Scientist: Which surface of the target does this binder cover? The target is an ATP-hydrolyzing DNA topoisomerase from an unclassified Rhodococcus, possibly just one domain, and the design is a 92-residue minibinder.

Target sequence: MSESMTGHGERLRVLRALQLCLDNTVEVMSVVAQSTDDDSAVAALKVRFGFDDLQARAVLAMQIRRFSATENAQLKREIAELEAALK

Starting binder: PPEVLRKAKELAERGEVTEEEREELRRMAEEFFEEHGIDRSFGNVFLDFLDPALSDIAKAGRSSGEEREKALKKARTNIEMMLRMSKAILAN

Structure prediction before any mutation:
Amino acid sequence: MSESMTGHGERLRVLRALQLCLDNTVEVMSVVAQSTDDDSAVAALKVRFGFDDLQARAVLAMQIRRFSATENAQLKREIAELEAALK
Amino acid sequence: PPEVLRKAKELAERGEVTEEEREELRRMAEEFFEEHGIDRSFGNVFLDFLDPALSDIAKAGRSSGEEREKALKKARTNIEMMLRMSKAILAN
């Protein structure tokens, strides 16, 4: 269905991965901290959270400032807006 | 954004980047996102790939041999992610 439609669906898919990370911060950090390099961290994130390659690398690349309450709130609003636009 | 991607690829081929060039690319990306109304969080993901790619190209510029090639390989991986995101932006 519409998860493959246009750029809105693809953007939503990526933002949902970020939201899952913010909702599971301790587990994500634990997985990354136990990894020996970026590629093994990406592989572990893909297995643990069901991410594809882009999603896992986006999560790994997040600047720590993105974890703030303000940024989290912005992300939630944008996800809701994209979801509304796709209905 | 096509122009940002083209320039990033050129810099990765050249194997070095100045601070002025880094600032210009960030500005070009930010202007593109503002002009096209791109979600702030999605634009931030693009920048989170761009920044380390440029940092690795800068590192390559002050390195040689294996260290230089390792830095450029990491930069190219981040540029590939930028390409995938740019395609998602342009797919209307």
């Amino acid at each position: 269905m519409s998860e493959s439609m246009t750029g809105h669906g693809e953007r939503l898919r990526v933002l949902r991965a970020l939201q899952l990370c913010l909702d599971n911060t301790v587990e994500v950090m634990s997985v990354v901290a136990q990894s020996t390099d970026d590629d093994s961290a990406v592989a572990a994130l893909k297995v643990r959270f069901g991410f594809d390659d882009l999603q896992a690398r986006a999560v790994l690349a997040m600047q720590i400032r993105r974890f703030s309450a303000t940024e989290n709130a912005q992300l939630k609003r944008e996800i809701a807006e994209l979801e509304a636009a796709l209905k | 954004p096509p122009e940002v991607l083209r320039k990033a690829k050129e810099l990765a081929e050249r194997g070095e980047v100045t601070e002025e060039e880094r600032e210009e690319l960030r500005r070009m990306a930010e202007e593109f996102f503002e002009e096209h109304g791109i979600d702030r969080s999605f634009g931030n993901v693009f920048l989170d790939f761009l920044d380390p790619a440029l940092s690795d190209i800068a590192k390559a510029g002050r390195s040689s041999g294996e260290e230089r090639e390792k830095a450029l390989k990491k930069a190219r991986t981040n540029i590939e992610m930028m390409l995938r995101m740019s395609k998602a932006i342009l797919a209307n």

Colleague: A mostly helical face, where target V14, L15, L18, L54, A58 and A61 offer nonpolar surface among the polar R11, R57, Q63, R66 and E78. The binder covers it mainly with helices 3 and 4. All structures and binding outcomes here are computed predictions, not measurements. Each round builds on the best design so far, the reference, and is compared with it.

Scientist: Do the binder substitutions S41→M, D48→E and N92→M loosen its predicted hold?

Colleague: Yes, greatly. On helix 3, M41 loses serine's side-chain hydrogen bond to target E78, while E48 keeps the salt bridge to target R66 but loses the bond to target Q63's side chain. Terminal M92 reaches target R11. Longer side chains may fit these polar sites poorly.

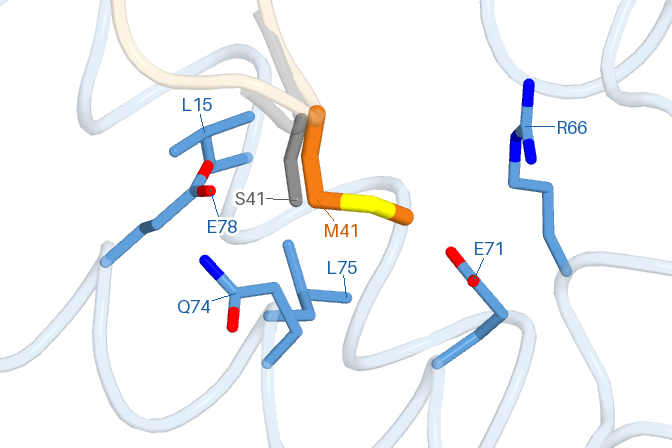
S41→M, with the old side chain gray, the new one orange, and target residues including L75 and E78 blue. These views use one predicted model apiece and draw its polar contacts as dashes; the discussion ignores those that don't recur across predictions.

Scientist: What's the likely effect of S41→A and D48→S?

Colleague: Likely no real change, so the reference stays. A41 keeps the backbone hydrogen bond to target E78, while S48 gives up target Q63 and R66. New links elsewhere, including binder N44 to target R66, may compensate.

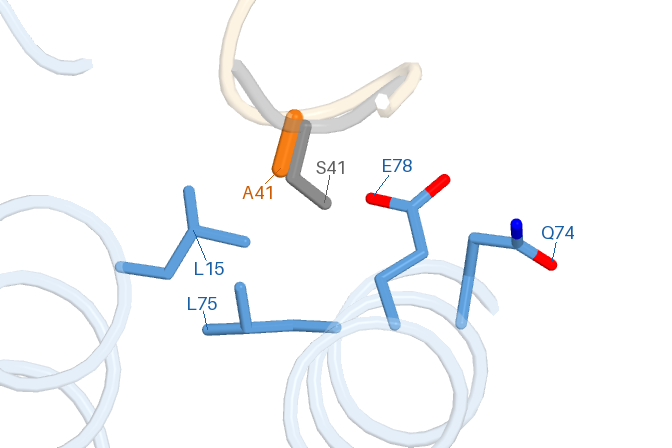
S41→A beside target L15, Q74, L75 and E78.

Scientist: So if I introduce F42→Y, P52→D and A91→I, does predicted binding go down?

Colleague: No, it goes up, and this becomes the reference. Y42 keeps the ring's contacts with target R11, V14 and L15, and I91 on helix 4 now rests against target T6. Binder D52 only grazes target A61, though removing proline may steady helix 3. The credit can't be divided.

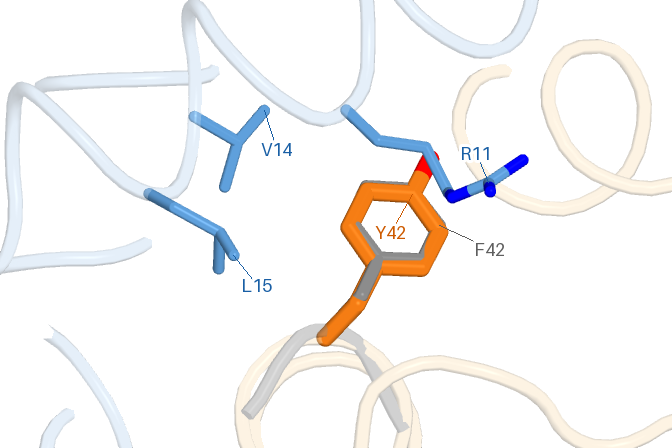
F42→Y beside target R11, V14 and L15.

Scientist: Describe the change in predicted affinity from Y42→H, N44→D and R84→A.

Colleague: It falls sharply, with no reliable placement of the binder. Previously, Y42 lay against target R11, V14 and L15, N44 met target R66, and helix 4's R84 paired with target D52. Histidine may cover the nonpolar patch less well, but there are no dependable new contacts to check.

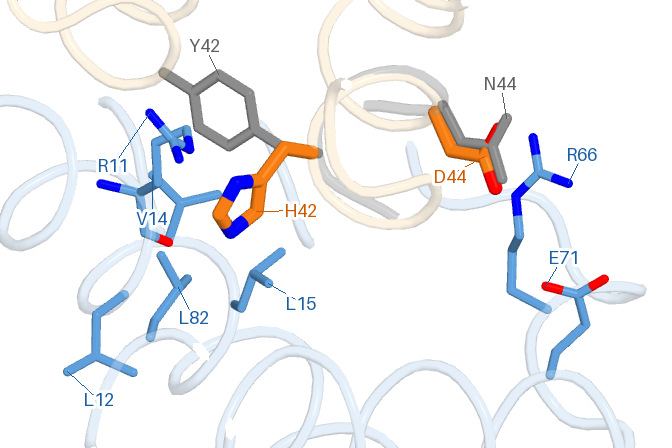
Y42→H and N44→D overlaid on the reference pose, near target R11, V14, L15 and R66.

Scientist: Do V4→F and R22→A weaken the modelled hold?

Colleague: No, it becomes firmer, and both carry forward. These positions, on helices 1 and 2, make no lasting target contact before or after. Binder D48 and D51 gain hydrogen bonds to target Q63, so the effect may be indirect.

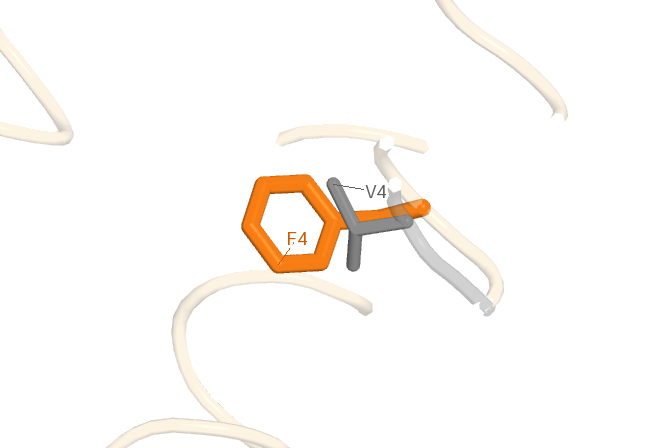
V4→F, with no target residue near enough to draw.

Scientist: What should I expect from L47→F and R84→I?

Colleague: Likely a loss in binding. Position 47 on helix 3 stays off the target, and position 84 trades a glancing touch on target D53 for one on target L54. Binder D51 loses target Q63, but the local contacts don't explain why.

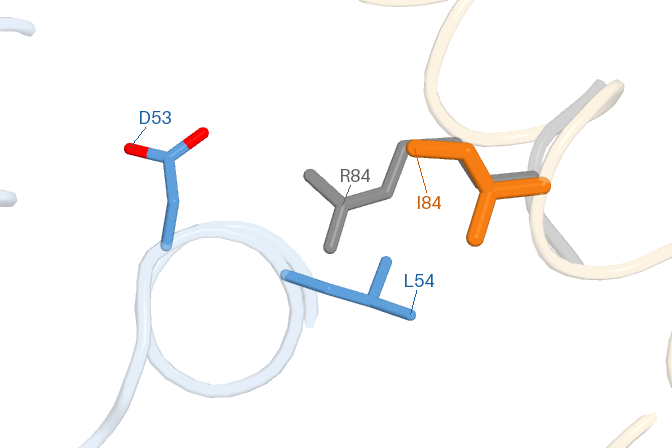
R84→I near target D53 and L54.

Scientist: If I introduce S41→K and F49→Y, does predicted binding drop?

Colleague: Yes, steeply, leaving no trustworthy bound arrangement. S41 had bonded to target E78, and helix 3's F49 had nestled among target L54, R57, A58 and A61. Lysine may be too long, or tyrosine's hydroxyl costly to bury.

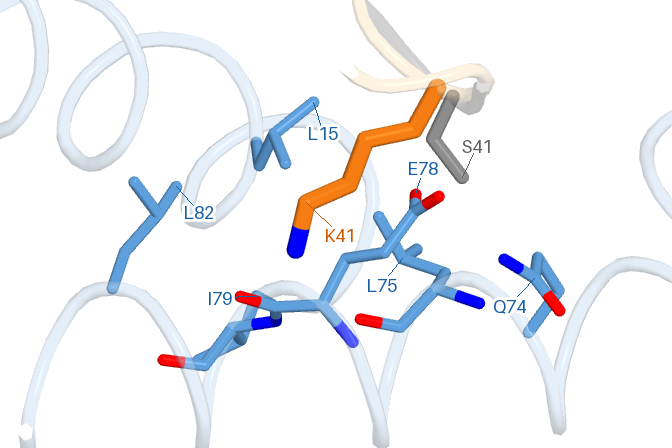
S41→K overlaid on the reference pose, near target L15, L75 and E78.

Scientist: How does predicted affinity change with R40→W, N44→L and V45→A?

Colleague: It falls a long way, and the binder shifts. On helix 3, R40 had touched target Q74 and E78, N44 target R66, and V45 target L18 and A58. None of their replacements keeps a steady contact. Greasy side chains at 40 and 44 may suit that polar edge badly.

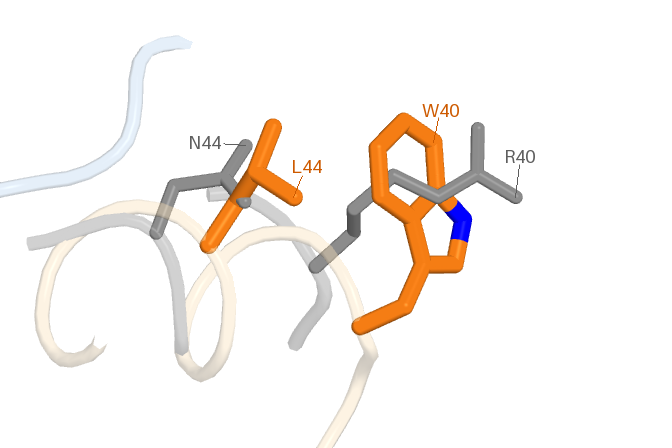
R40→W and N44→L, with the old binder overlaid on the new pose and no target residue within drawing range.

Scientist: Do D48→K, D51→N and M85→Q reduce the predicted hold?

Colleague: Yes, severely, and no convincing complex emerges. Both helix 3 aspartates had bonded to target Q63, with D48 also pairing with target R66, while helix 4's M85 covered target L54. Lysine plausibly repels that arginine, and glutamine is a more polar partner for the leucine.

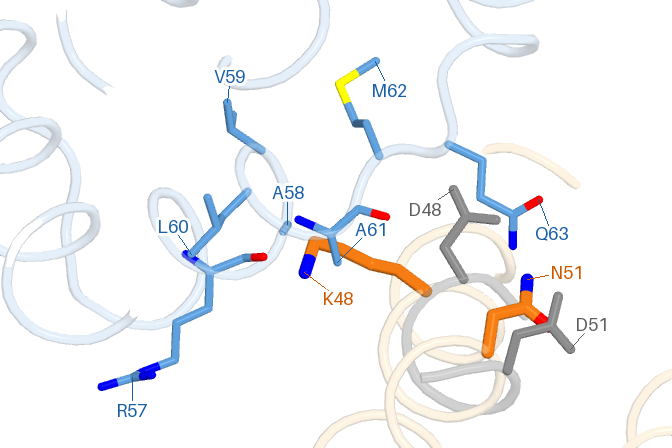
D48→K and D51→N overlaid on the reference pose, near target A61, M62 and Q63.

Scientist: What's the likely effect of D48→N, F49→Y and K74→A?

Colleague: Likely a large loss in binding. Neutral N48 loses the salt bridge to target R66, and A74 on helix 4 loses the one to target D38. Y49 retains only target R57. Both variants with Y49 fare badly, which suggests an unwelcome hydroxyl, though neither isolates it.

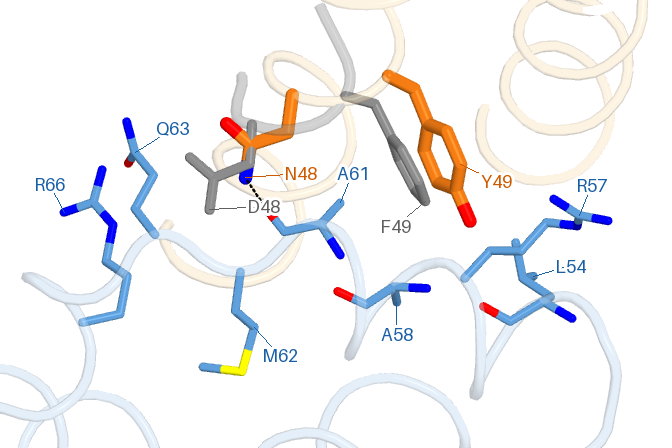
D48→N and F49→Y among target L54, R57, A61, Q63 and R66.

Scientist: So with F49→H and A88→L, does computed binding go down?

Colleague: Yes, it drops. H49 keeps target R57 and A61 but lets go of target L54 and A58, while L88 on helix 4 meets target E10 as alanine did. Again, the site around binder position 49 seems to prefer a wholly nonpolar ring.

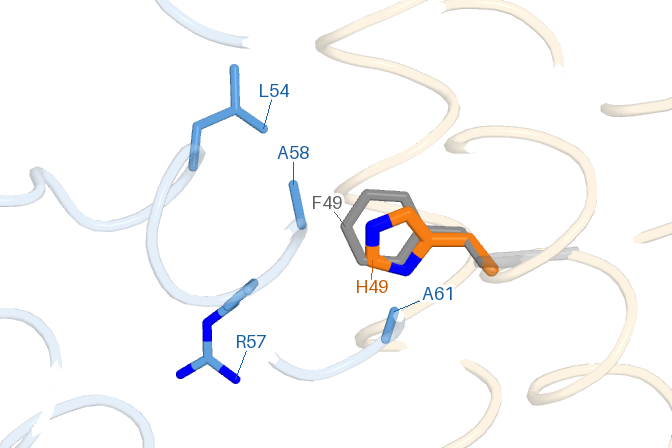
F49→H among target L54, R57, A58 and A61.

Scientist: Describe what V45→H and K74→G do to predicted affinity.

Colleague: It falls heavily, and the binder's position becomes uncertain. Histidine may crowd the nonpolar spot valine occupied by target L18 and A58. Glycine removes the charge that paired with target D38 and may loosen helix 4.

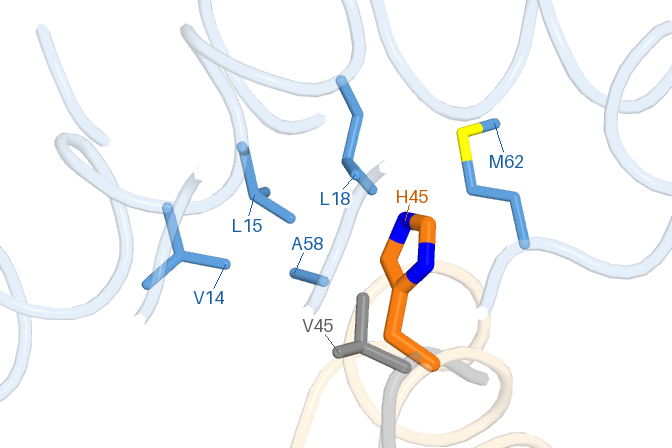
V45→H overlaid on the reference pose, near target V14, L18 and A58.

Scientist: Do N44→D and R84→I weaken the expected hold?

Colleague: Yes, it is reduced. D44 gains a salt bridge to target R66 but sits near the negative target E71, which may offset that gain. I84 only brushes target E10 and L54, and binder D48 loses its bond to target Q63's backbone.

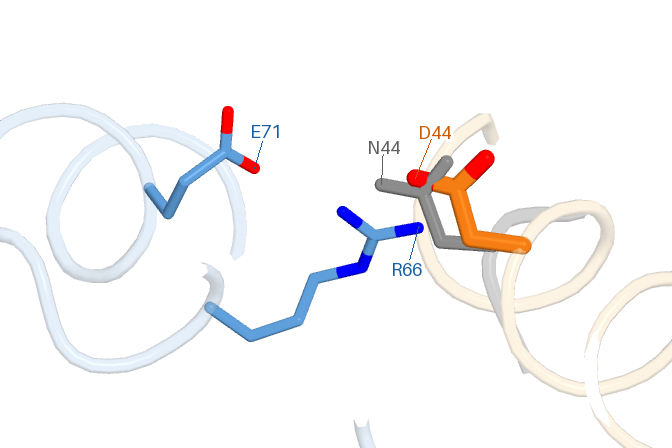
N44→D beside target R66 and E71.

Scientist: What's likely with V45→A and T77→V?

Colleague: Likely a gain in binding, and both join the reference. A45 just skims target L18, where valine pressed against it and target A58. On helix 4, V77 lies against target R57 as threonine did. The contacts don't explain the gain, though alanine favors helices and valine may suit arginine's hydrocarbon stem. A45 also appeared alongside W40 and L44, so that earlier loss probably owed more to those substitutions or the combination.

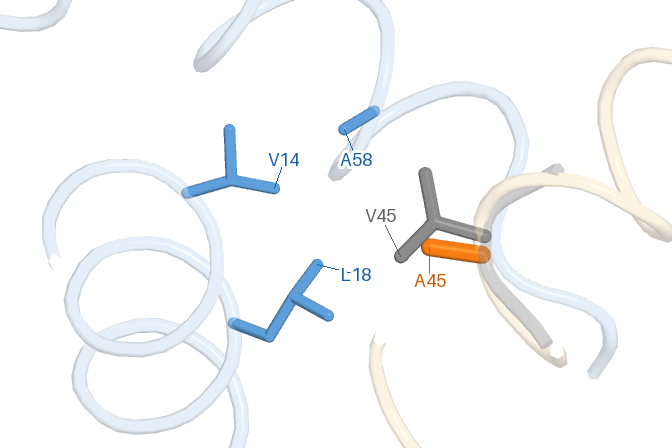
V45→A near target V14, L18 and A58.

Scientist: If I introduce S41→N and I91→V, does predicted binding go down?

Colleague: Yes, it drops. N41 preserves serine's hydrogen bonds to target E78 and adds packing there, while the shorter V91 hardly reaches target T6 and G7. Lost coverage at 91 or extra bulk at 41 could be responsible.

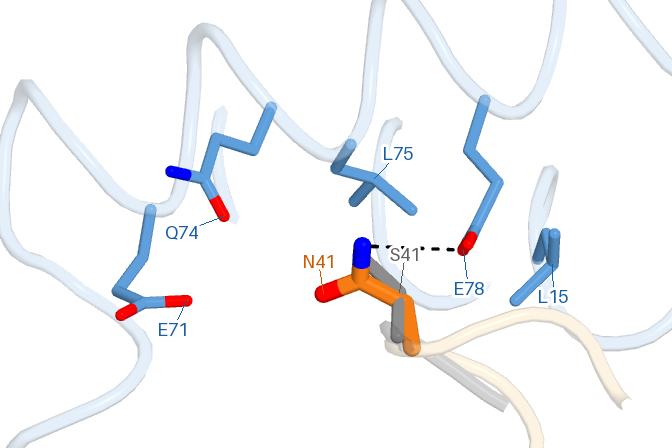
S41→N beside target L15, L75 and E78.

Scientist: Describe the change in predicted affinity from Y42→F, N44→D and I91→S.

Colleague: It falls sharply. F42 loses target L15, although phenylalanine reached it in the starting design. D44 pairs with target R66 but exchanges a hydrogen bond to target E71 for likely repulsion. S91 replaces packing against target T6 and G7 with a bond to the latter's backbone. Any of these may contribute.

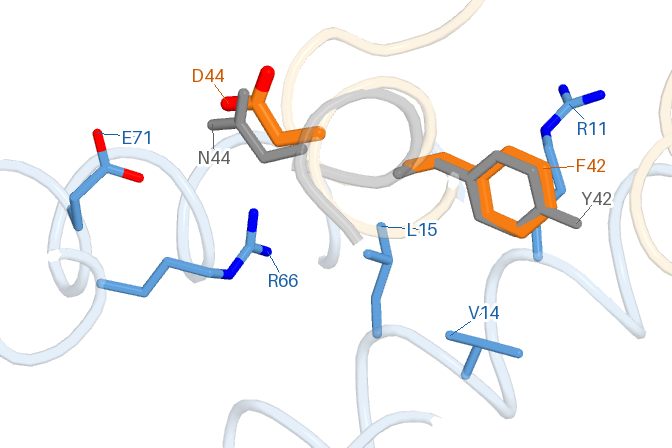
Y42→F and N44→D near target R11, V14, L15, R66 and E71.

Scientist: Which design comes out best overall?

Colleague: The one carrying V4→F, R22→A, F42→Y, V45→A, P52→D, T77→V and A91→I. It is predicted to bind far better than the start, with a confidently modelled interface.

Final binder: PPEFLRKAKELAERGEVTEEEAEELRRMAEEFFEEHGIDRSYGNAFLDFLDDALSDIAKAGRSSGEEREKALKKARVNIEMMLRMSKAILIN

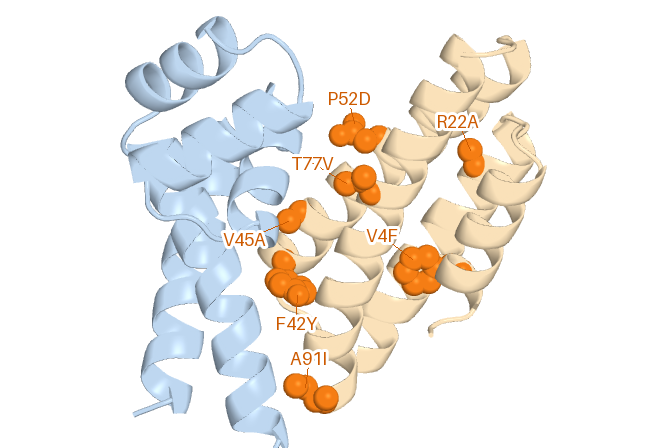
The final complex, with the target pale blue, the binder pale orange, and side chains that differ from the start as orange spheres.

Scientist: What does this target want from a binder?

Colleague: The predictions favor a nonpolar center with matched polar edges, though substitutions always came in groups, so individual preferences are inferences. On helix 3, they favor an aromatic ring at 42 against target R11, V14 and L15, phenylalanine at 49 against target L54 and A58, and small residues at 41 and 45. On helix 4, nonpolar V77, M81 and M85 cover target L54 and R57, while I91 reaches target T6 and G7.

Around these, the favored design pairs D39 with target R11, neutral N44 with target R66 and E71, D48 and D51 with target Q63, and K74 with target D38. D48 also bridges to target R66, although serine is tolerated there alongside A41. The predictions argue against bulk at 41, histidine at 45, polar rings at 49, positive charge at 48, shortening 91, and an acid at 44, where attracting target R66 also means approaching target E71.